Substitutions in a minibinder against the methylase UbiE

The binder covered a largely helical surface of the ubiquinone/menaquinone biosynthesis C-methylase UbiE from Actinomycetes, where exposed hydrophobic side chains lay among charged residues and short loops. It had 77 residues, forming two helices joined by a loop. All structures, and all judgments of whether binding rose, fell or persisted, came from computation rather than measurement.

Target sequence: MSTSSEQTAELGHFSDVDSSAGAAKLVAFIEHAENMAPIPALRERSYDLLGVRPGHRVVDVGCGAGISVAELAKRGAEVMGVDPSEGMINVARERFPDCDYGVAGAERLPLADASADGYRAERVYQHLADSQVAITEARRVLKTGGRIVLIDIDADGWCVDSDDKDLTRTLLRAFADTISNPWSGRKLRGLLLDNGFTDVEAEAFTCVYTKYSDCVHVLESIAKAGVDAGAVSREQADGWLAEQRERSERDRTFVHGPLLVAAGVKTA

Starting binder: MSFKSPKEREEAIARLQRQIKTLQLRAQVAQQFIDQKERNFPGGEVAEREIAILEDIYEDLQEEIEEKKRELAEAQS

A model of the two together, with the target as the first chain:
Amino acid sequence: MSTSSEQTAELGHFSDVDSSAGAAKLVAFIEHAENMAPIPALRERSYDLLGVRPGHRVVDVGCGAGISVAELAKRGAEVMGVDPSEGMINVARERFPDCDYGVAGAERLPLADASADGYRAERVYQHLADSQVAITEARRVLKTGGRIVLIDIDADGWCVDSDDKDLTRTLLRAFADTISNPWSGRKLRGLLLDNGFTDVEAEAFTCVYTKYSDCVHVLESIAKAGVDAGAVSREQADGWLAEQRERSERDRTFVHGPLLVAAGVKTA
Amino acid sequence: MSFKSPKEREEAIARLQRQIKTLQLRAQVAQQFIDQKERNFPGGEVAEREIAILEDIYEDLQEEIEEKKRELAEAQS
Repeated sequence: MSTSSEQTAELGHFSDVDSSAGAAKLVAFIEHAENMAPIPALRERSYDLLGVRPGHRVVDVGCGAGISVAELAKRGAEVMGVDPSEGMINVARERFPDCDYGVAGAERLPLADASADGYRAERVYQHLADSQVAITEARRVLKTGGRIVLIDIDADGWCVDSDDKDLTRTLLRAFADTISNPWSGRKLRGLLLDNGFTDVEAEAFTCVYTKYSDCVHVLESIAKAGVDAGAVSREQADGWLAEQRERSERDRTFVHGPLLVAAGVKTA
Repeated sequence: MSFKSPKEREEAIARLQRQIKTLQLRAQVAQQFIDQKERNFPGGEVAEREIAILEDIYEDLQEEIEEKKRELAEAQS
């Protein structure tokens, strides 16, 4: 593990893209997203729920650019990060060369039966065509007594402060209807229970936005969804957005959206 | 671009090929983020700004790839 990571660092990191402005900008873009509250605290809580101890074997599914793999390894876990994007794995290897990675999807992991003490997936199941295939694979790789932590969004859980309650509810409903898996997060607990996991727990984190610049993209998508669905007129949507801009000028922006966590234990 | 030996030339060619592959993978990541934002936030002003940033990153990477490809072609001739 560590020898492979050291060789990767010497071969790739300093010579391949050291002078690339584009590569540096890409990593900065990624790092910005990783450090937005409450994402770091959510990651730490997920590690606590896994019960990570030195020597535990953990797979991080959908590891992206690798920060959770590195953080789990710092806690003493023997971690394998997997992501179907070869490009993301390439970024992860450059950033955290002492860690192990594989190019793989959640549906087929490069791990033996009953080999993992922990399984973690963050914002993965919400994108899967068939979460049942992925959860079956999670059970396959987990040891008896192994722990699982899943984290996903809930599109119907968005809250936006506004002077117009009815219009806001209409817009939020239309927005949630544009998401193919809008309830993924709230369904994780049931997914674990239906698949024989025990000691199943659920927790919620929320992304709170009080700066308009941090959430205007969501607000605009909400307004657009209402118009596209024929639920509101363009004039109503424009007025709602104008209110949100006016609230920003008075430091009265308030938007939040949940990230939902389910954790459990594989028994038998 | 002068090489002291055939071995140094071969090493430079291999390095350039690895650099091109790495840059191409990074461009794919930028494109993946662009595709995700277009799918999730169509027509949003801030999503358009983030897409513009990612497009600038993508263009920088493509220019760097083309520069490395020219260096590779020169090393191979």

Each step was compared with the reference, the best design up to that point. Substituted positions always belong to the binder.

Step 1. Introduced into the starting design, phenylalanine in place of Gln19 and histidine in place of Leu25 produced a predicted loss in binding. On the first helix, Phe19 added target Val17 to its contact with Asp16, but His25 kept only target Glu86 and Gly87, losing Asn90. The binder shifted, and its Lys21 lost a salt bridge to target Glu86.

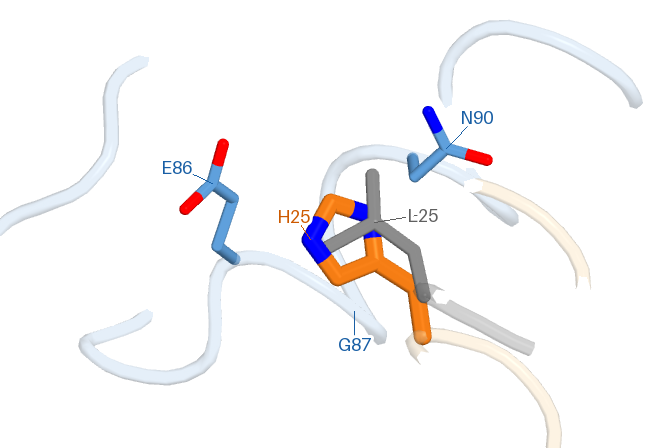
Histidine in place of Leu25 near target Glu86, Gly87 and Asn90, with the old side chain gray, the new one orange and target residues blue. These views use one predicted model apiece and draw its polar contacts as dashes; the text goes by what most predictions agree on, which may be fewer bonds.

Step 2. Carrying glutamate in place of Lys7 and asparagine in place of Arg26, the modelled complex appeared about as stable as the reference. Position 7 had no lasting target contact either way. The shorter Asn26 gave up target Val91 and a salt bridge to Glu94 but kept Leu26 and a hydrogen bond to Asn90, suggesting that the bridge was dispensable.

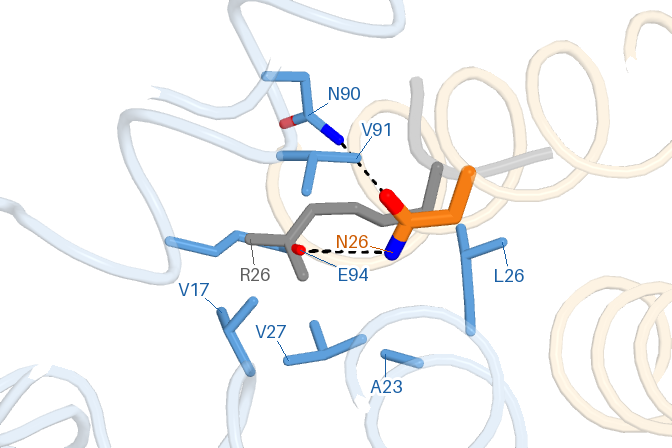
Asparagine in place of Arg26, with target Leu26, Asn90, Val91 and Glu94.

Step 3. With histidine in place of Arg26 and glycine in place of Val46, predicted binding rose. His26 retained the hydrogen bond to target Asn90 and lay against Ala23, Leu26, Val91 and Glu94. Early in the second helix, Gly46 traded packing against target Val216 and His217 for a backbone hydrogen bond to Glu220, perhaps because it allowed a closer approach. Either substitution could have been responsible, and both entered the new reference.

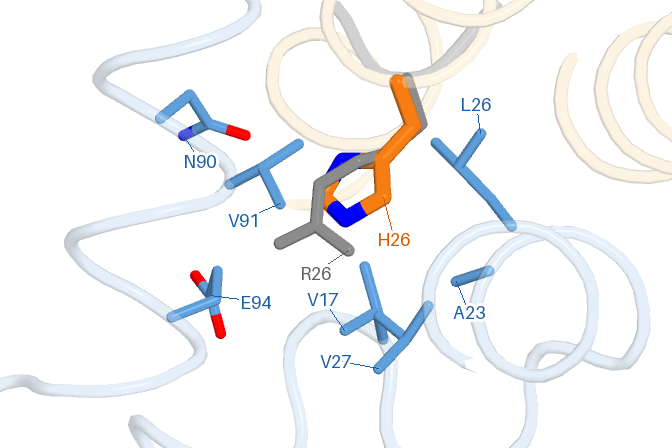
Histidine in place of Arg26, with target Ala23, Leu26, Asn90, Val91 and Glu94.

Step 4. Leucine in place of Phe33 and phenylalanine in place of Leu61 produced a loss in computed binding. Phe33, on the first helix, had spanned target Leu26, Phe29, Ile30 and Met88, whereas Leu33 reached only Phe29. Phe61, on the second helix, added target Leu26 to Gly22 and Ala23. Poorer coverage of the hydrophobic patch was a plausible cause.

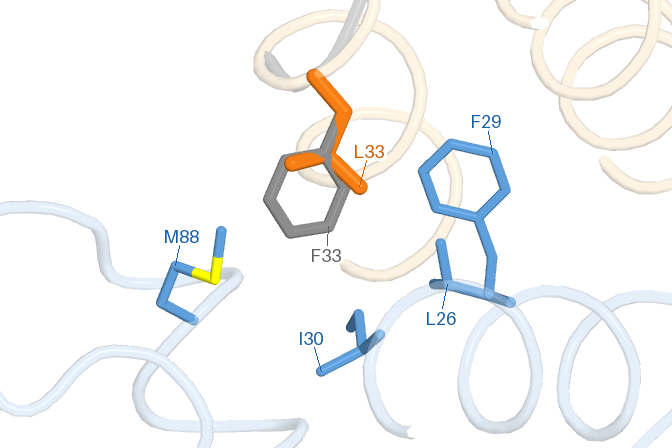
Leucine in place of Phe33, with target Leu26, Phe29, Ile30 and Met88.

Step 5. With alanine in place of Gly43 and tyrosine in place of Leu54, the modelled complex appeared less stable than the reference. Ala43, in the loop, only grazed target Glu220 and Lys224. Tyr54 met target Phe29 as leucine had, but binder Phe33 and Lys37 lost contact with that ring, possibly through crowding.

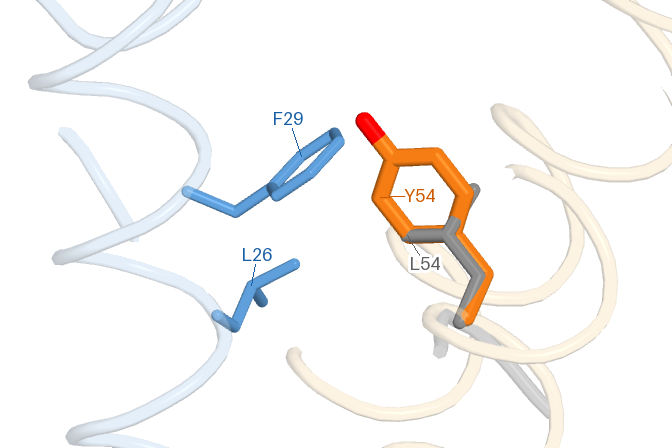
Tyrosine in place of Leu54, with target Leu26 and Phe29.

Step 6. Glutamate in place of Ile57 and methionine in place of Leu61 were tried, and binding dropped sharply in the model. Glu57 kept target Lys25 but lost Leu26, while Met61 left Ala23 and scarcely reached Gly22. The binder moved, probably because its second helix had lost a snug nonpolar fit.

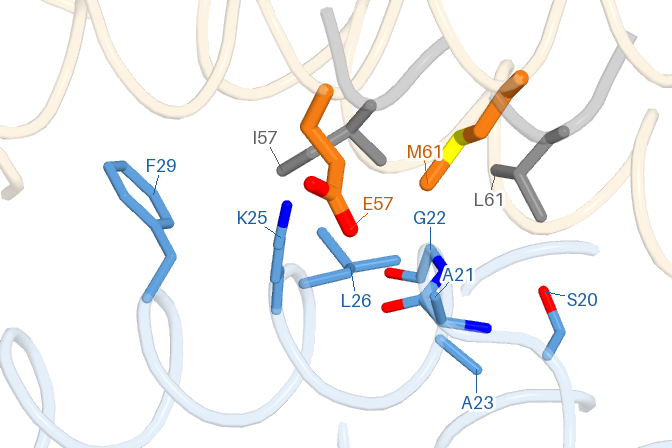
Glutamate in place of Ile57 and methionine in place of Leu61, with target Gly22, Ala23, Lys25 and Leu26.

Step 7. Glutamine in place of Lys21 and phenylalanine in place of Leu61 produced a large predicted loss in binding. Lys21 had only brushed target Glu86, and Gln21 made no persistent contact. Phe61 again added target Leu26. The contacts did not explain so large a loss, although both variants with Phe61 fared poorly.

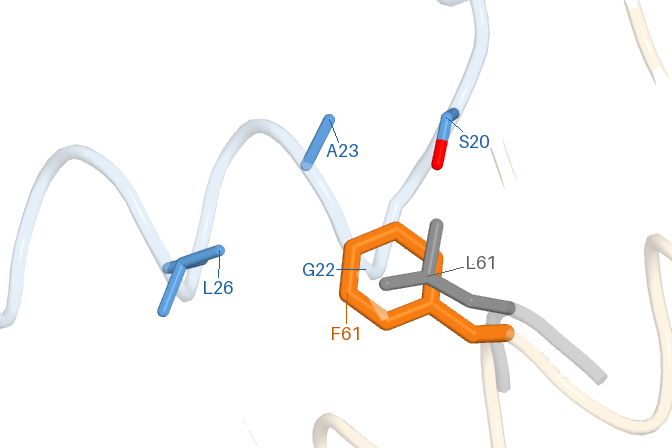
Phenylalanine in place of Leu61, with target Gly22, Ala23 and Leu26.

Step 8. Carrying alanine in place of Gln19 and glutamine in place of Asp60, the modelled complex appeared about as stable as the reference. Ala19 retained little of the contact with target Asp16. Gln60 exchanged a salt bridge to target Lys25 for packing against Ala21 and Gly22. Neither original side chain seemed essential.

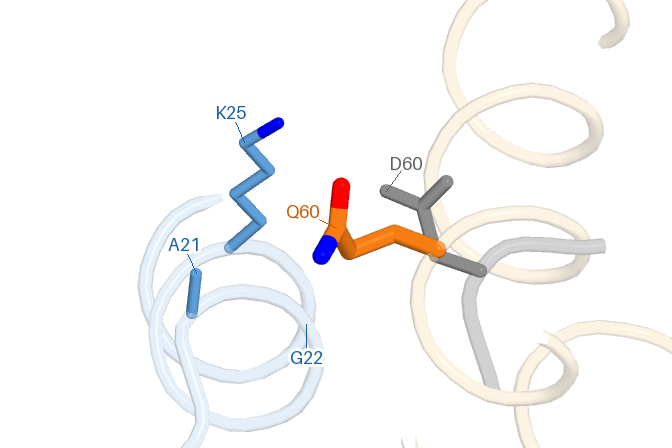
Glutamine in place of Asp60, with target Ala21, Gly22 and Lys25.

Step 9. With glutamate in place of Gln19 and phenylalanine in place of Leu23, predicted binding dropped. Glu19 put a negative charge beside target Asp16, and the bulkier Phe23 met Asp16 and Ser20 instead of Val17. Charge repulsion, the loss of a nonpolar partner, or both could have accounted for the result.

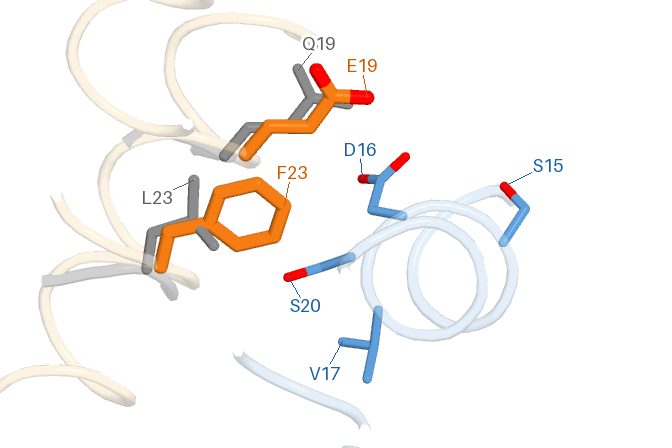
Glutamate in place of Gln19 and phenylalanine in place of Leu23, with target Asp16, Val17 and Ser20.

Step 10. Phenylalanine in place of Val29 and leucine in place of Phe41 produced a large loss in computed binding. Phe29 added target Ile30 to valine's partners, Leu26, Gly87, Met88 and Val91, but the binder shifted and its His26 lost target Ala23 and Val91. In the loop, Leu41 lost target His217 and hardly reached Ser221. One site may have been overfilled and the other underfilled.

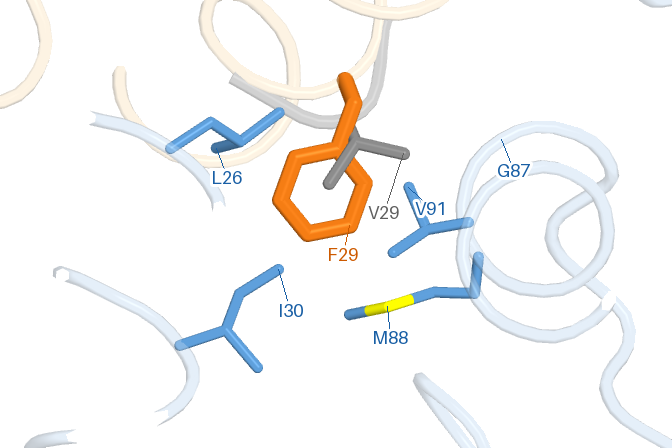
Phenylalanine in place of Val29, with target Leu26, Ile30, Gly87, Met88 and Val91.

Step 11. With glycine in place of Lys21 and arginine in place of Ile57, the modelled complex appeared far less stable than the reference. The binder could not be placed reliably, so its new contacts were unknown. Arginine may have been ill-suited to isoleucine's site against target Lys25 and Leu26, and glycine may have loosened the first helix.

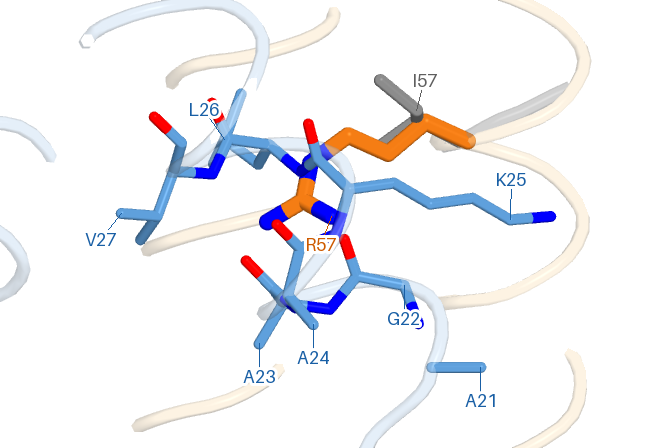
Arginine in place of Ile57, laid onto the reference pose, with target Gly22, Lys25 and Leu26.

Step 12. Valine in place of Ala12 and tyrosine in place of Phe41 were tried, and predicted binding held steady. Position 12 stayed clear of the target. Tyr41 preserved the packing against target His217 and Ser221, consistent with a site that accepted either aromatic ring.

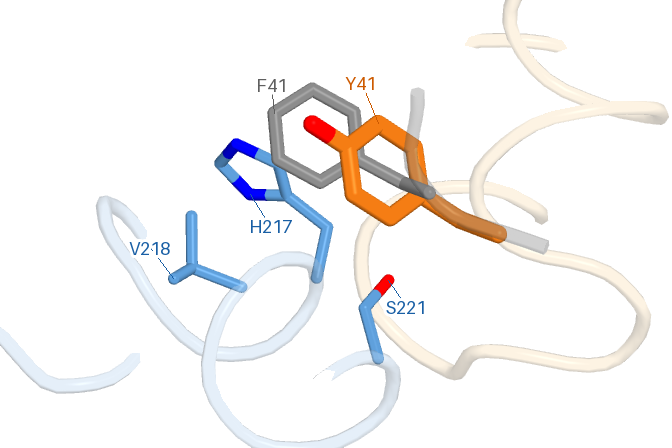
Tyrosine in place of Phe41, with target His217, Val218 and Ser221.

Step 13. Phenylalanine in place of Leu25 and glutamine in place of Glu64 produced a large predicted loss in binding. Phe25 kept leucine's partners, although binder His26 lost its hydrogen bond to target Asn90. Glu64, on the second helix, had hydrogen-bonded to target Ser20 and the backbone of Ala21 and Gly22, whereas Gln64 merely skimmed Ser20. A carboxylate suits exposed backbone amides near the start of a helix, making its removal a likely contributor.

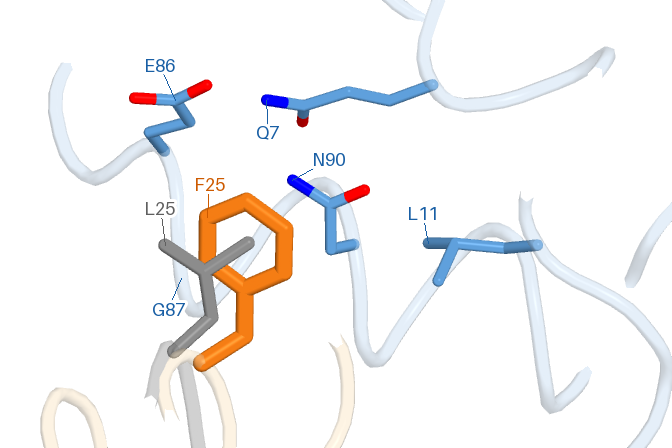
Phenylalanine in place of Leu25, with target Glu86, Gly87 and Asn90.

Step 14. Carrying tyrosine in place of Arg18 and lysine in place of His26, the modelled complex appeared about as stable as the reference. Position 18 exchanged a marginal contact with target Asp16 for one with Phe14. Lys26 lost target Val91 but formed salt bridges to Asp16 and Glu94, perhaps in compensation, and kept the hydrogen bond to Asn90.

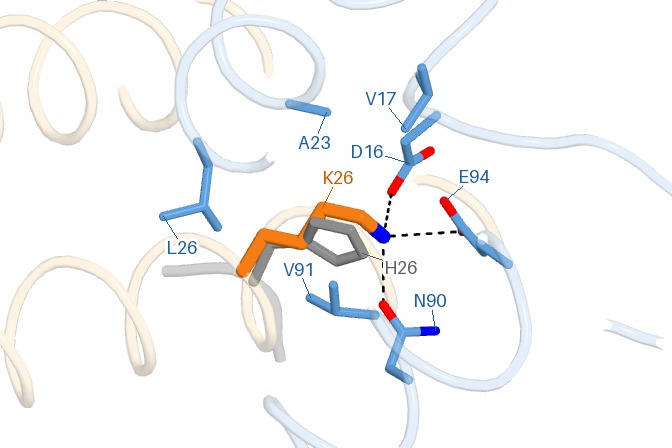
Lysine in place of His26, with target Asp16, Asn90, Val91 and Glu94.

Step 15. With tyrosine in place of Asn40 and tyrosine in place of Asp56, computed binding held steady. Tyr40, late in the first helix, gained only a glancing contact with target Met88. Tyr56 forfeited a salt bridge to target Lys25, possibly at little cost because binder Asp60 remained available.

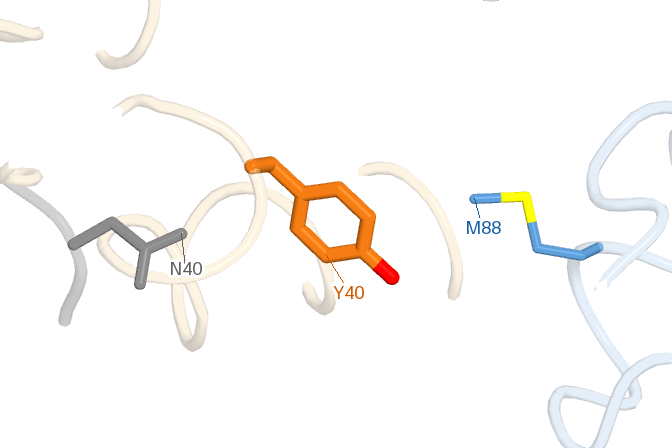
Tyrosine in place of Asn40, with the old binder laid onto the new pose, near target Met88.

Step 16. Serine in place of Gly44 and phenylalanine in place of Glu50 produced a predicted gain in binding. Gly44, in the loop, had hardly met target Glu220, whereas Ser44 packed and hydrogen-bonded there. On the second helix, Glu50 had grazed target Phe29, and Phe50 instead rested against His217. Both additions plausibly helped, though they were not tested separately, and both were retained.

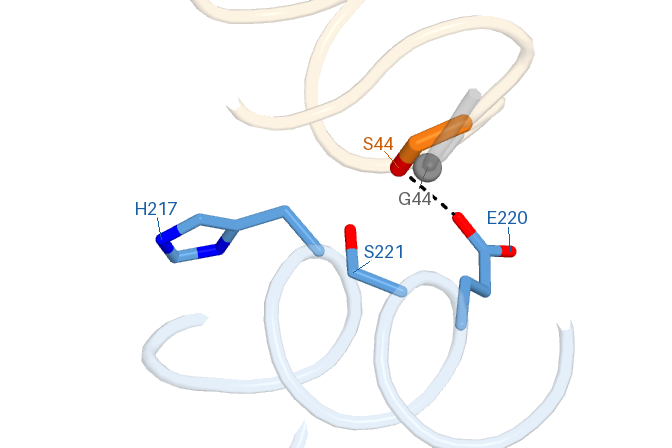
Serine in place of Gly44, with target His217, Glu220 and Ser221.

The best design therefore carried His26, Ser44, Gly46 and Phe50. It was predicted to bind far better than the starting design, with a confidently modelled interface.

Final binder: MSFKSPKEREEAIARLQRQIKTLQLHAQVAQQFIDQKERNFPGSEGAERFIAILEDIYEDLQEEIEEKKRELAEAQS

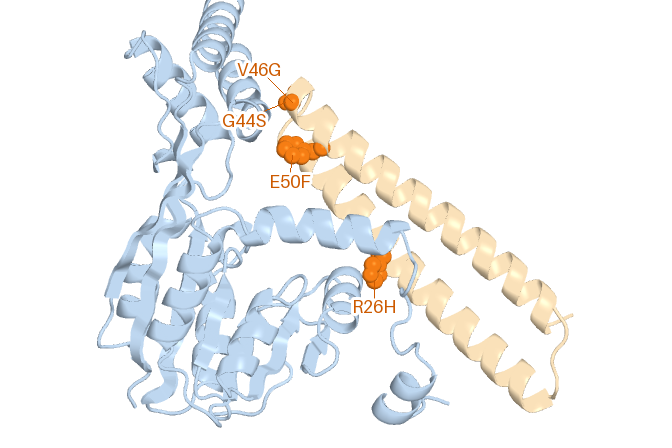
The final complex, with the target pale blue, the binder pale orange and side chains differing from the start as orange spheres.

Because substitutions came in pairs, preferences at single positions remained inferences. The predictions favored covering the target's hydrophobic patch of Leu26, Phe29, Ile30 and Met88 with binder Phe33, compact Val29 and aliphatic Leu54 and Ile57. Beside it, they favored leucine at binder positions 25 and 61, and Glu64 facing target Ser20 to Gly22. Binder position 26 accepted several polar side chains, all hydrogen-bonding to target Asn90. Around target His217 and Glu220, the predictions favored aromatic rings at binder positions 41 and 50, serine at 44 and glycine at 46, whereas individual salt bridges to target Lys25 and Glu94 seemed optional. They argued against charge at binder position 57, an acid facing target Asp16, rings at 25, 29, 54 or 61, and smaller side chains at 33 or 41.